The surface this nanobody covers belongs to a serine/threonine protein kinase from Caballeronia calidae, possibly a single domain of it. It consists mainly of β-strands, where hydrophobic side chains lie among acidic ones, with neighbouring loops and a helix near the C-terminus. Every structure and every effect on binding described here is inferred by computation, and none has been observed experimentally.

The target sequence is: MYSMGIYFLEILLEPIPGDGWTGAARFSRRDDYKRHADVPKAVFPSHIVRPTKGSAEAAIADWARGLVETSADVVEASLRLAGEA

The starting nanobody is: QVQLVESGGGSVQAGGSLRLSCAASGQTSSIKALGWFRQAPGKEREGVAALRRSDGKTYYADSVKGRFTVSLDNAKNTVYLQMNSLKPEDTALYYCAATLREIPYQLLKVYYAYWGQGTQVTVSA

Numbering runs sequentially along each chain, without an antibody scheme. Gln1, Gln27 and residues from 100 upward belong to the binder; all other numbered residues are the target's. The binder initially makes most of its contacts through its third complementarity-determining loop, CDR3. Each mutant is built on the best design so far.

## Positions 101, 108 and 111

The mutant combining Arg101 to Asn, Leu108 to Val and Tyr111 to Ile has far lower predicted affinity than the starting design. No reliable complex emerges. Originally, Arg101 lies against Phe44 and Pro45 and hydrogen-bonds to Ser78, Leu108 touches Glu14, and Tyr111 hydrogen-bonds to Thr22 and the Ser46 backbone. All three replacements are smaller and may leave gaps, but their effects cannot be separated.

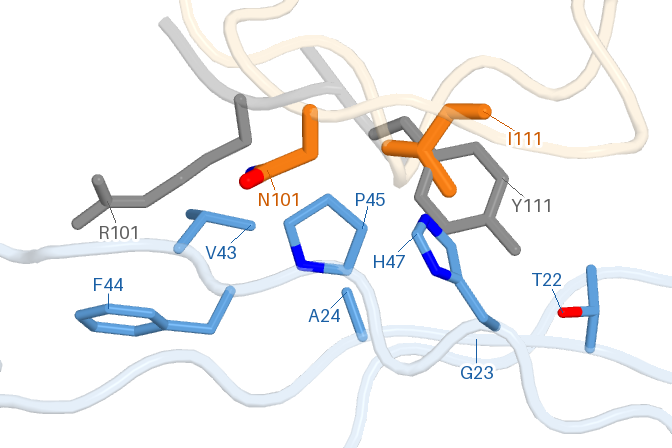
Arg101 to Asn and Tyr111 to Ile near target Thr22, Phe44 and Pro45, with old side chains gray, new ones orange and target residues blue. Only one of the repeated predictions is pictured each time, with dashes for its possible hydrogen bonds; the text counts only contacts that most of the models share.

## Position 109

Once Lys109 to Arg is in the sequence, affinity is expected to fall sharply. Lys109 holds Glu14 through both a backbone hydrogen bond and a salt bridge, whereas the mutant finds no dependable placement. Arginine keeps the charge, so its broader guanidinium group may be the difficulty.

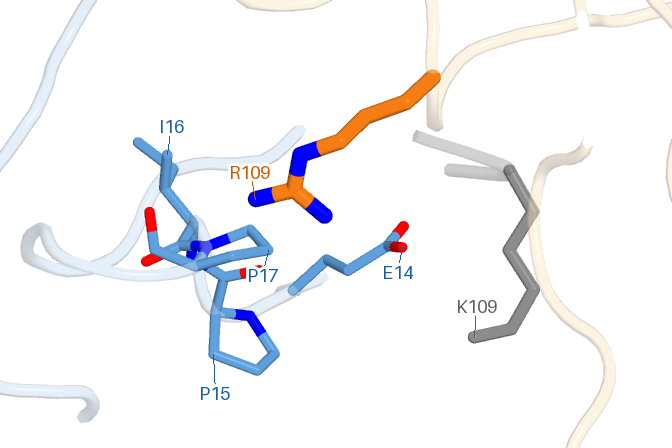
Lys109 to Arg, laid onto the earlier pose, near target Glu14 and Ile16.

## Position 104

Pro104 to Phe is flagged for a large drop in predicted affinity. Pro104 rests against His47, and without it the binding mode is uncertain. Phenylalanine adds bulk and removes proline's backbone restraint, either of which could disturb the loop.

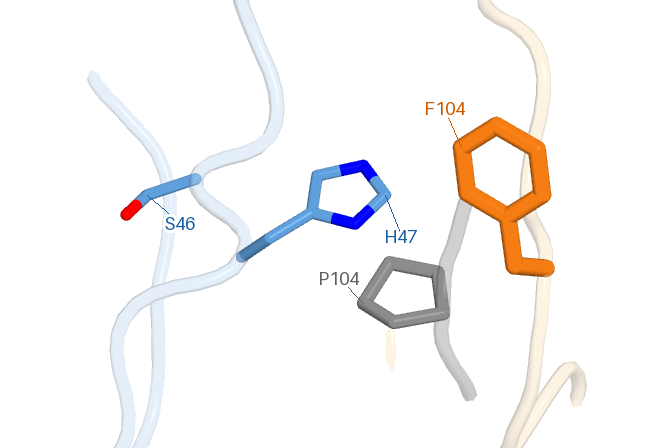
Pro104 to Phe, laid onto the earlier pose, beside target Ser46 and His47.

## Positions 108, 109 and 110

With Leu108 to Tyr, Lys109 to His and Val110 to Trp, the nanobody is a much weaker predicted binder than the best design so far. All three original residues contact Glu14, and Val110 also touches Leu12. No convincing complex forms, perhaps because three rings crowd this strand and histidine, usually neutral, is a poor salt-bridge partner.

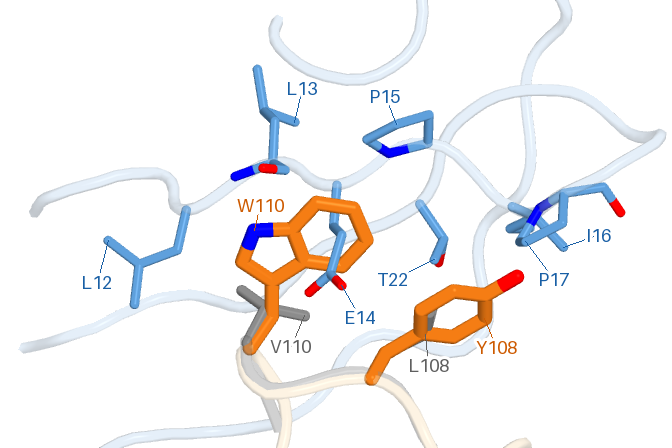
Val110 to Trp and Leu108 to Tyr, laid onto the earlier pose, near target Leu12, Glu14 and Ile16.

## Position 108

The Leu108 to Ile mutant is assessed next, and its computed binding is far stronger than that of the best design so far. Leucine touches only Glu14, while isoleucine also reaches Ile16 and Thr22. Branching closer to the backbone appears to fit these strands better.

Other contacts shift too. Gln27, in CDR1, meets Leu81, Lys109 settles against Glu14, Tyr111 exchanges Ala24 for Gly23, and Tyr105 leaves Thr22. Ile108 is carried forward.

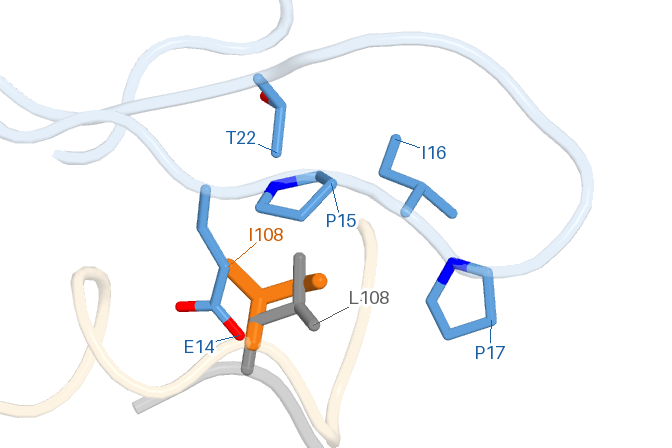
Leu108 to Ile beside target Glu14, Ile16 and Thr22.

## Positions 27, 101 and 105

After Gln27 to Asn, Arg101 to Ser and Tyr105 to Asn, predicted binding deteriorates greatly. The original side chains cover Leu81, the Phe44–Pro45 pair, and Ile16 with Val49, respectively. Arg101 also hydrogen-bonds to Ser78 and the Val43 backbone. Shorter polar replacements probably cannot span these distances, and the binder's position becomes unresolved.

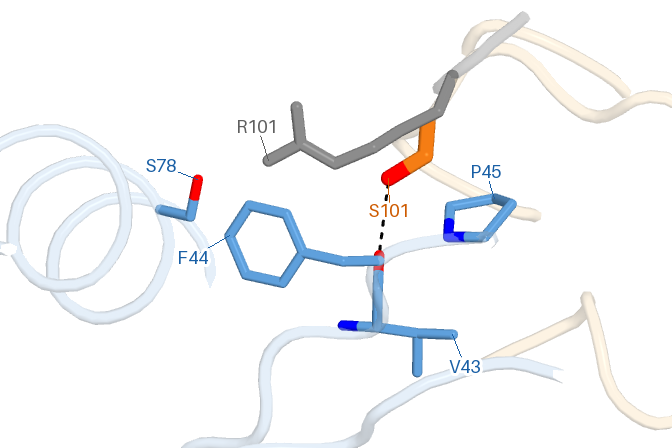
Arg101 to Ser near target Val43, Phe44, Pro45 and Ser78.

## Positions 103, 104 and 108

The mutant carrying Ile103 to Leu, Pro104 to Ala and Ile108 to Lys has much lower computed affinity than the best design so far. The mutations alter the contacts with Pro45, His47 and the Ile16–Thr22 patch at once, and no trustworthy arrangement remains. A looser loop or a charge on that patch could be responsible.

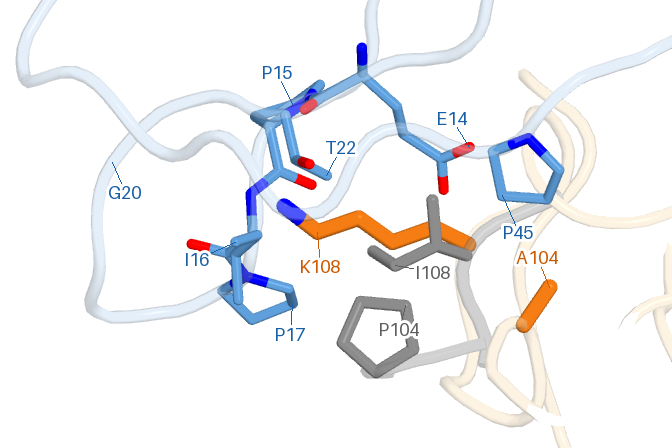
Ile108 to Lys and Pro104 to Ala, laid onto the earlier pose, near target Glu14, Ile16, Thr22 and Pro45.

## Positions 108, 110 and 111

Once Ile108 to Pro, Val110 to Thr and Tyr111 to Ser are introduced, affinity is predicted to drop steeply. The original trio covers the strands from Leu12 across Gly23 to Pro45, and the mutant has no well-defined fit. Plausibly, proline constrains the backbone, threonine brings polarity to a nonpolar contact, and serine leaves the ring's space empty.

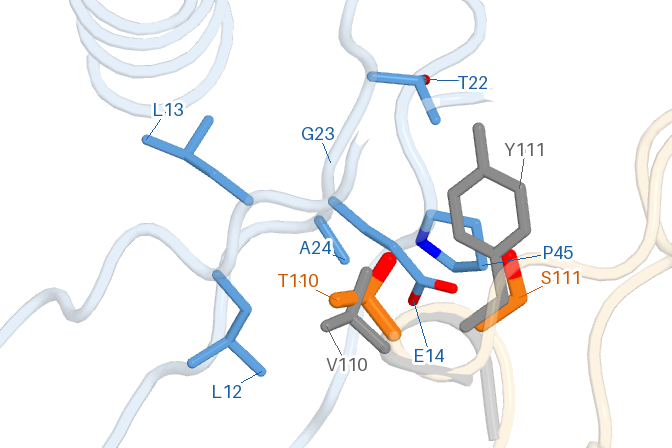
Val110 to Thr and Tyr111 to Ser, laid onto the earlier pose, near target Leu12, Gly23 and Pro45.

## Position 103

Ile103 to Pro registers a large fall in predicted affinity. Ile103 contacts only Pro45, which hardly explains why the whole complex becomes uncertain. A second proline directly before Pro104 may force an unsuitable loop shape.

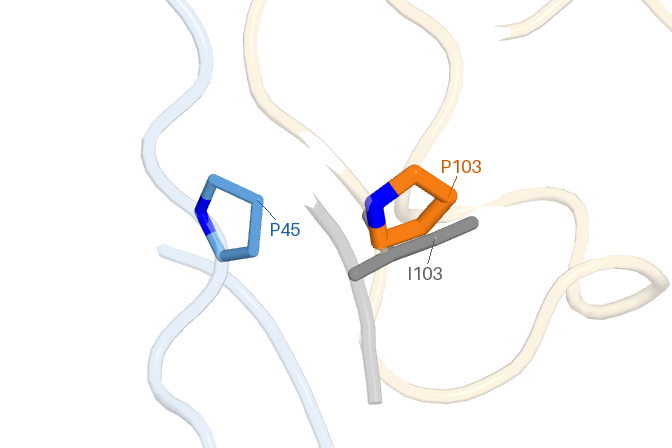
Ile103 to Pro beside target Pro45.

## Position 105

With Tyr105 to Arg, the nanobody is predicted to bind comparably to the best design so far. Arginine retains the Ile16 contact, gives up Val49 and forms a salt bridge with Asp19, while Ile108 loses Ile16. The ionic gain may offset the lost packing in this setting. The mutant is not kept.

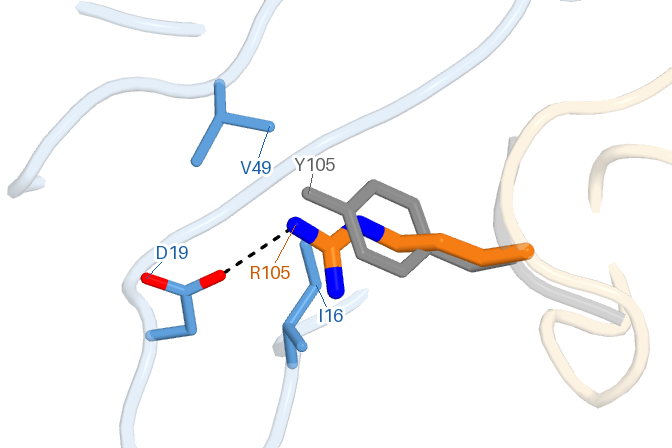
Tyr105 to Arg near target Ile16, Asp19 and Val49.

## Position 111

For the Tyr111 to Phe mutant, computed binding is weaker than that of the best design so far. The ring touches Thr22, Gly23, Ala24 and Pro45, but without its hydroxyl the hydrogen bonds to Thr22 and the Ser46 backbone disappear. Ile108, Lys109 and Val110 also lose some packing, suggesting that the hydroxyl helps seat this version of the loop.

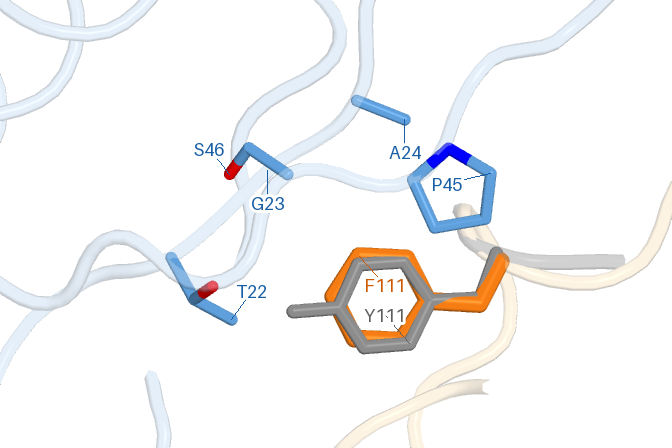
Tyr111 to Phe among target Thr22, Gly23, Ala24, Pro45 and Ser46.

## Position 108

Following Ile108 to Gln, predicted binding declines severely. Isoleucine nestles against Glu14, Ile16 and Thr22, whereas the glutamine mutant cannot be placed with assurance. A flexible side chain ending in an amide seems a poor substitute for compact, branched hydrocarbon.

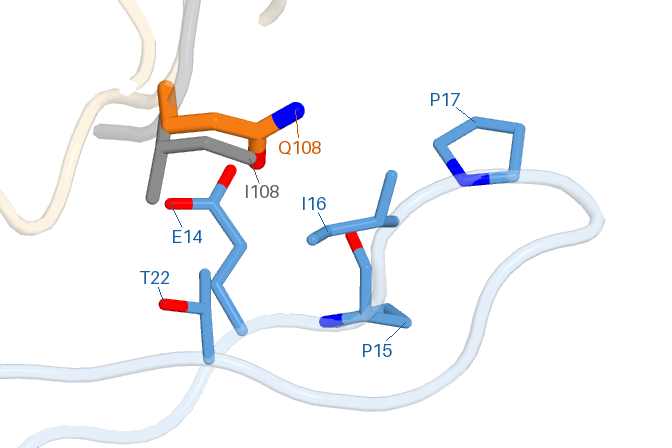
Ile108 to Gln beside target Glu14, Ile16 and Thr22.

## Positions 107, 108 and 110

The mutant with Leu107 to Tyr, Ile108 to Leu and Val110 to Asn has far lower predicted affinity than the best design so far. No credible complex results. Leu107 only grazes Glu14, but the second mutation reverses the earlier gain at 108, and the third puts an amide where valine meets Leu12 and Gly23. Any of the three could contribute.

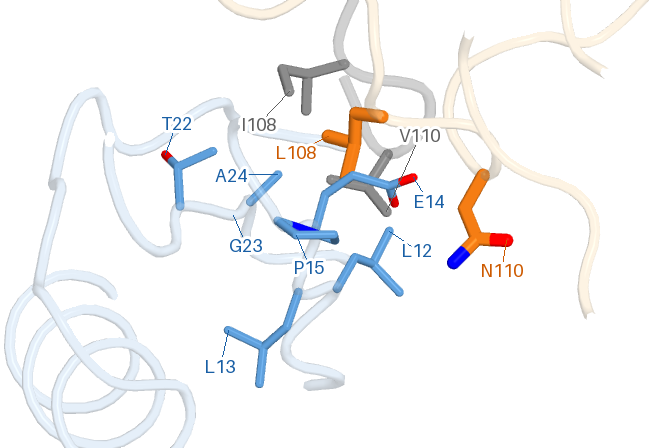
Val110 to Asn and Ile108 to Leu near target Leu12, Glu14, Thr22 and Gly23.

## Positions 103, 105 and 111

Once Ile103 to Ala, Tyr105 to Arg and Tyr111 to Phe are present together, affinity is expected to rise greatly. Ala103 still touches Pro45, Arg105 lies on Ile16 and pairs with Asp19, and Phe111 covers Gly23, Ala24 and Pro45 without tyrosine's hydrogen bonds. Ile108 loses Ile16, while the framework residue Gln1 gains backbone hydrogen bonds with Leu81 and Glu84.

Neither Arg105 nor Phe111 improves the prediction alone. The smaller alanine may let the loop accommodate them, but it is not tested separately, so the credit belongs to the combination. All three are carried forward.

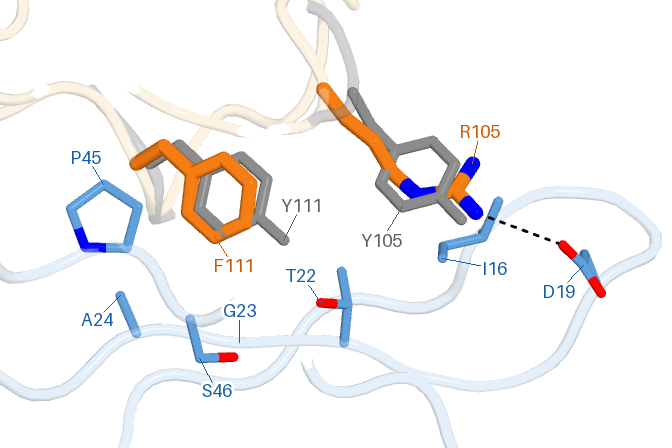
Tyr111 to Phe and Tyr105 to Arg near target Ile16, Asp19, Gly23, Ala24 and Pro45.

## Position 108

Ile108 to Lys is flagged for a steep loss of predicted affinity. Isoleucine now contacts Glu14 and Thr22, and although lysine might pair with the glutamate, the mutant has no reliable orientation. As with glutamine, a long polar side chain appears unsuited to this site.

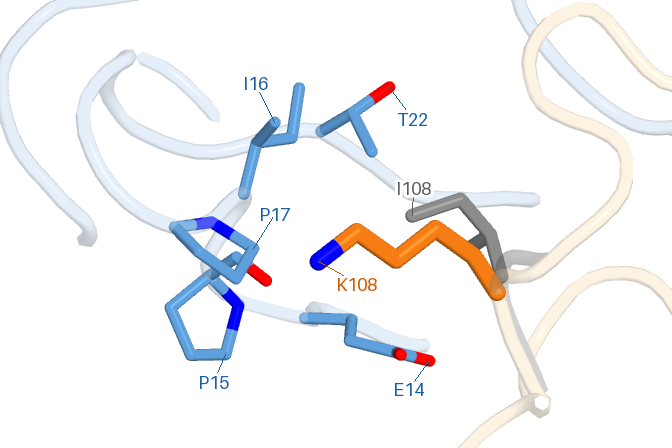
Ile108 to Lys, laid onto the earlier pose, near target Glu14, Ile16 and Thr22.

## Position 105

With Arg105 to Tyr, the nanobody is a far weaker predicted binder than the best design so far. Tyrosine keeps Ile16 and regains Val49 but forfeits the Asp19 salt bridge. Phe111 picks up Thr22 as Ile108 loses it, and Lys109 loses its packing against Glu14. An exchange that made little difference earlier thus matters greatly alongside Ala103 and Phe111, perhaps because this loop relies more on the ionic anchor.

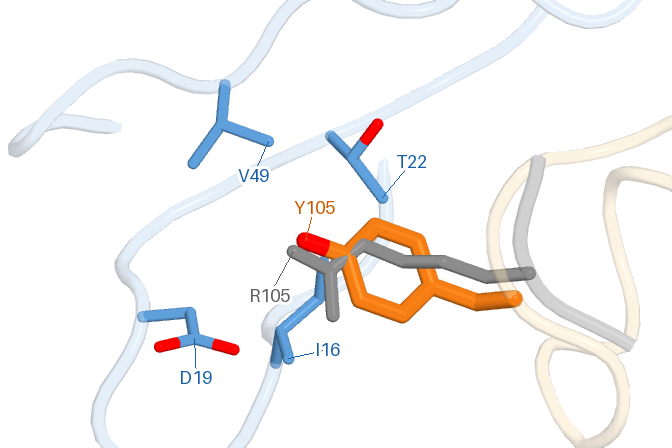
Arg105 to Tyr near target Ile16, Asp19, Thr22 and Val49.

## Positions 27, 105 and 111

For the mutant joining Gln27 to Arg, Arg105 to Leu and Phe111 to Trp, computed binding is much weaker than that of the best design so far. Its position on the target is doubtful. Gln27 had touched Leu81 and hydrogen-bonded to Glu84, leucine cannot pair with Asp19, and tryptophan may be too large for the space over Gly23 and Ala24. The individual costs are unknown.

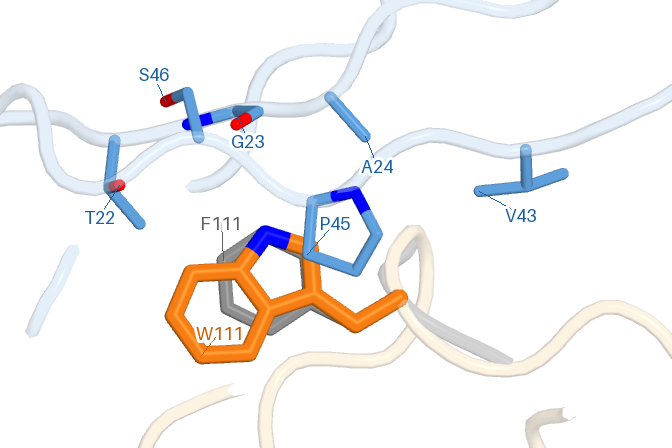
Phe111 to Trp, laid onto the earlier pose, near target Gly23, Ala24 and Pro45.

## Position 101

After Arg101 to Met, predicted binding worsens. Methionine preserves the packing against Phe44 and Pro45 but loses the hydrogen bond to Ser78. The site therefore seems to reward both arginine's long stem and its polar tip.

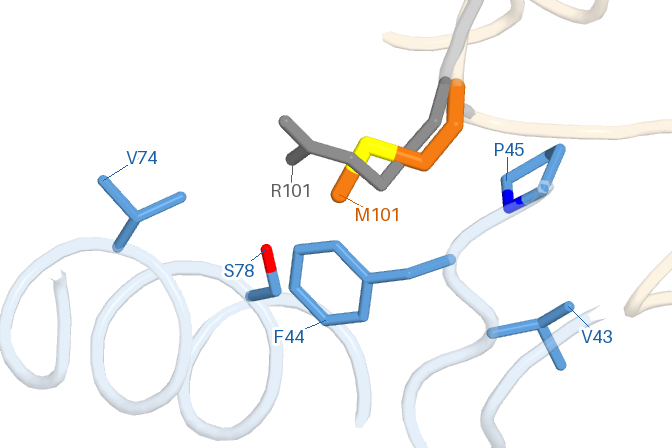
Arg101 to Met near target Phe44, Pro45 and Ser78.

## What the surface favors

The best design overall carries Ile103 to Ala, Tyr105 to Arg, Leu108 to Ile and Tyr111 to Phe. It has a confidently modelled interface and is predicted to bind far better than the starting nanobody.

Its sequence is: QVQLVESGGGSVQAGGSLRLSCAASGQTSSIKALGWFRQAPGKEREGVAALRRSDGKTYYADSVKGRFTVSLDNAKNTVYLQMNSLKPEDTALYYCAATLREAPRQLIKVFYAYWGQGTQVTVSA

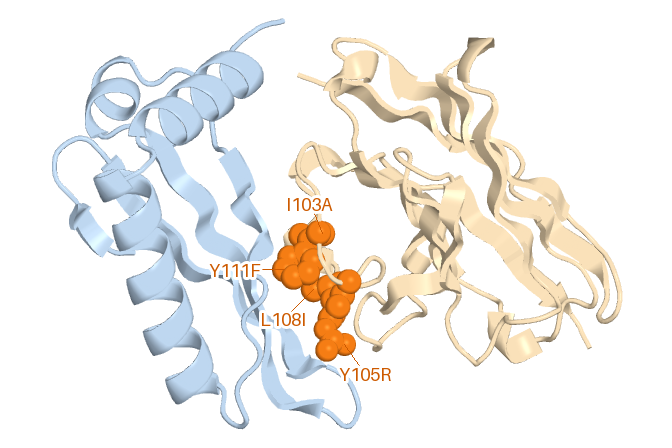
The final complex, with the target pale blue, the binder pale orange and side chains that differ from the start shown as orange spheres.

The predictions favor a CDR3 that combines compact hydrophobic side chains with precisely placed positive charges. Position 108 prefers isoleucine against Glu14 and Thr22. Lys109 and Val110 hydrogen-bond to Glu14 through the backbone, with lysine adding a salt bridge and valine covering Leu12 and Gly23. Arginine suits position 101, where it spans Phe44, Pro45 and Ser78, and proline suits position 104 beside His47.

Ala103, Arg105 and Phe111 are favored as a set, providing a small contact with Pro45, a salt bridge to Asp19 and a ring over Gly23 and Ala24. Gln1, Gln27 and Leu100 extend the interface to Leu81, and Ala113 touches Val43, though none is tested alone.

The predictions argue against glutamine or lysine at 108, arginine at 109, proline at 103, phenylalanine at 104 and methionine at 101. They also discourage shrinking or enlarging several contact residues at once, and treating the choices at 105 and 111 as independent of the rest of the loop.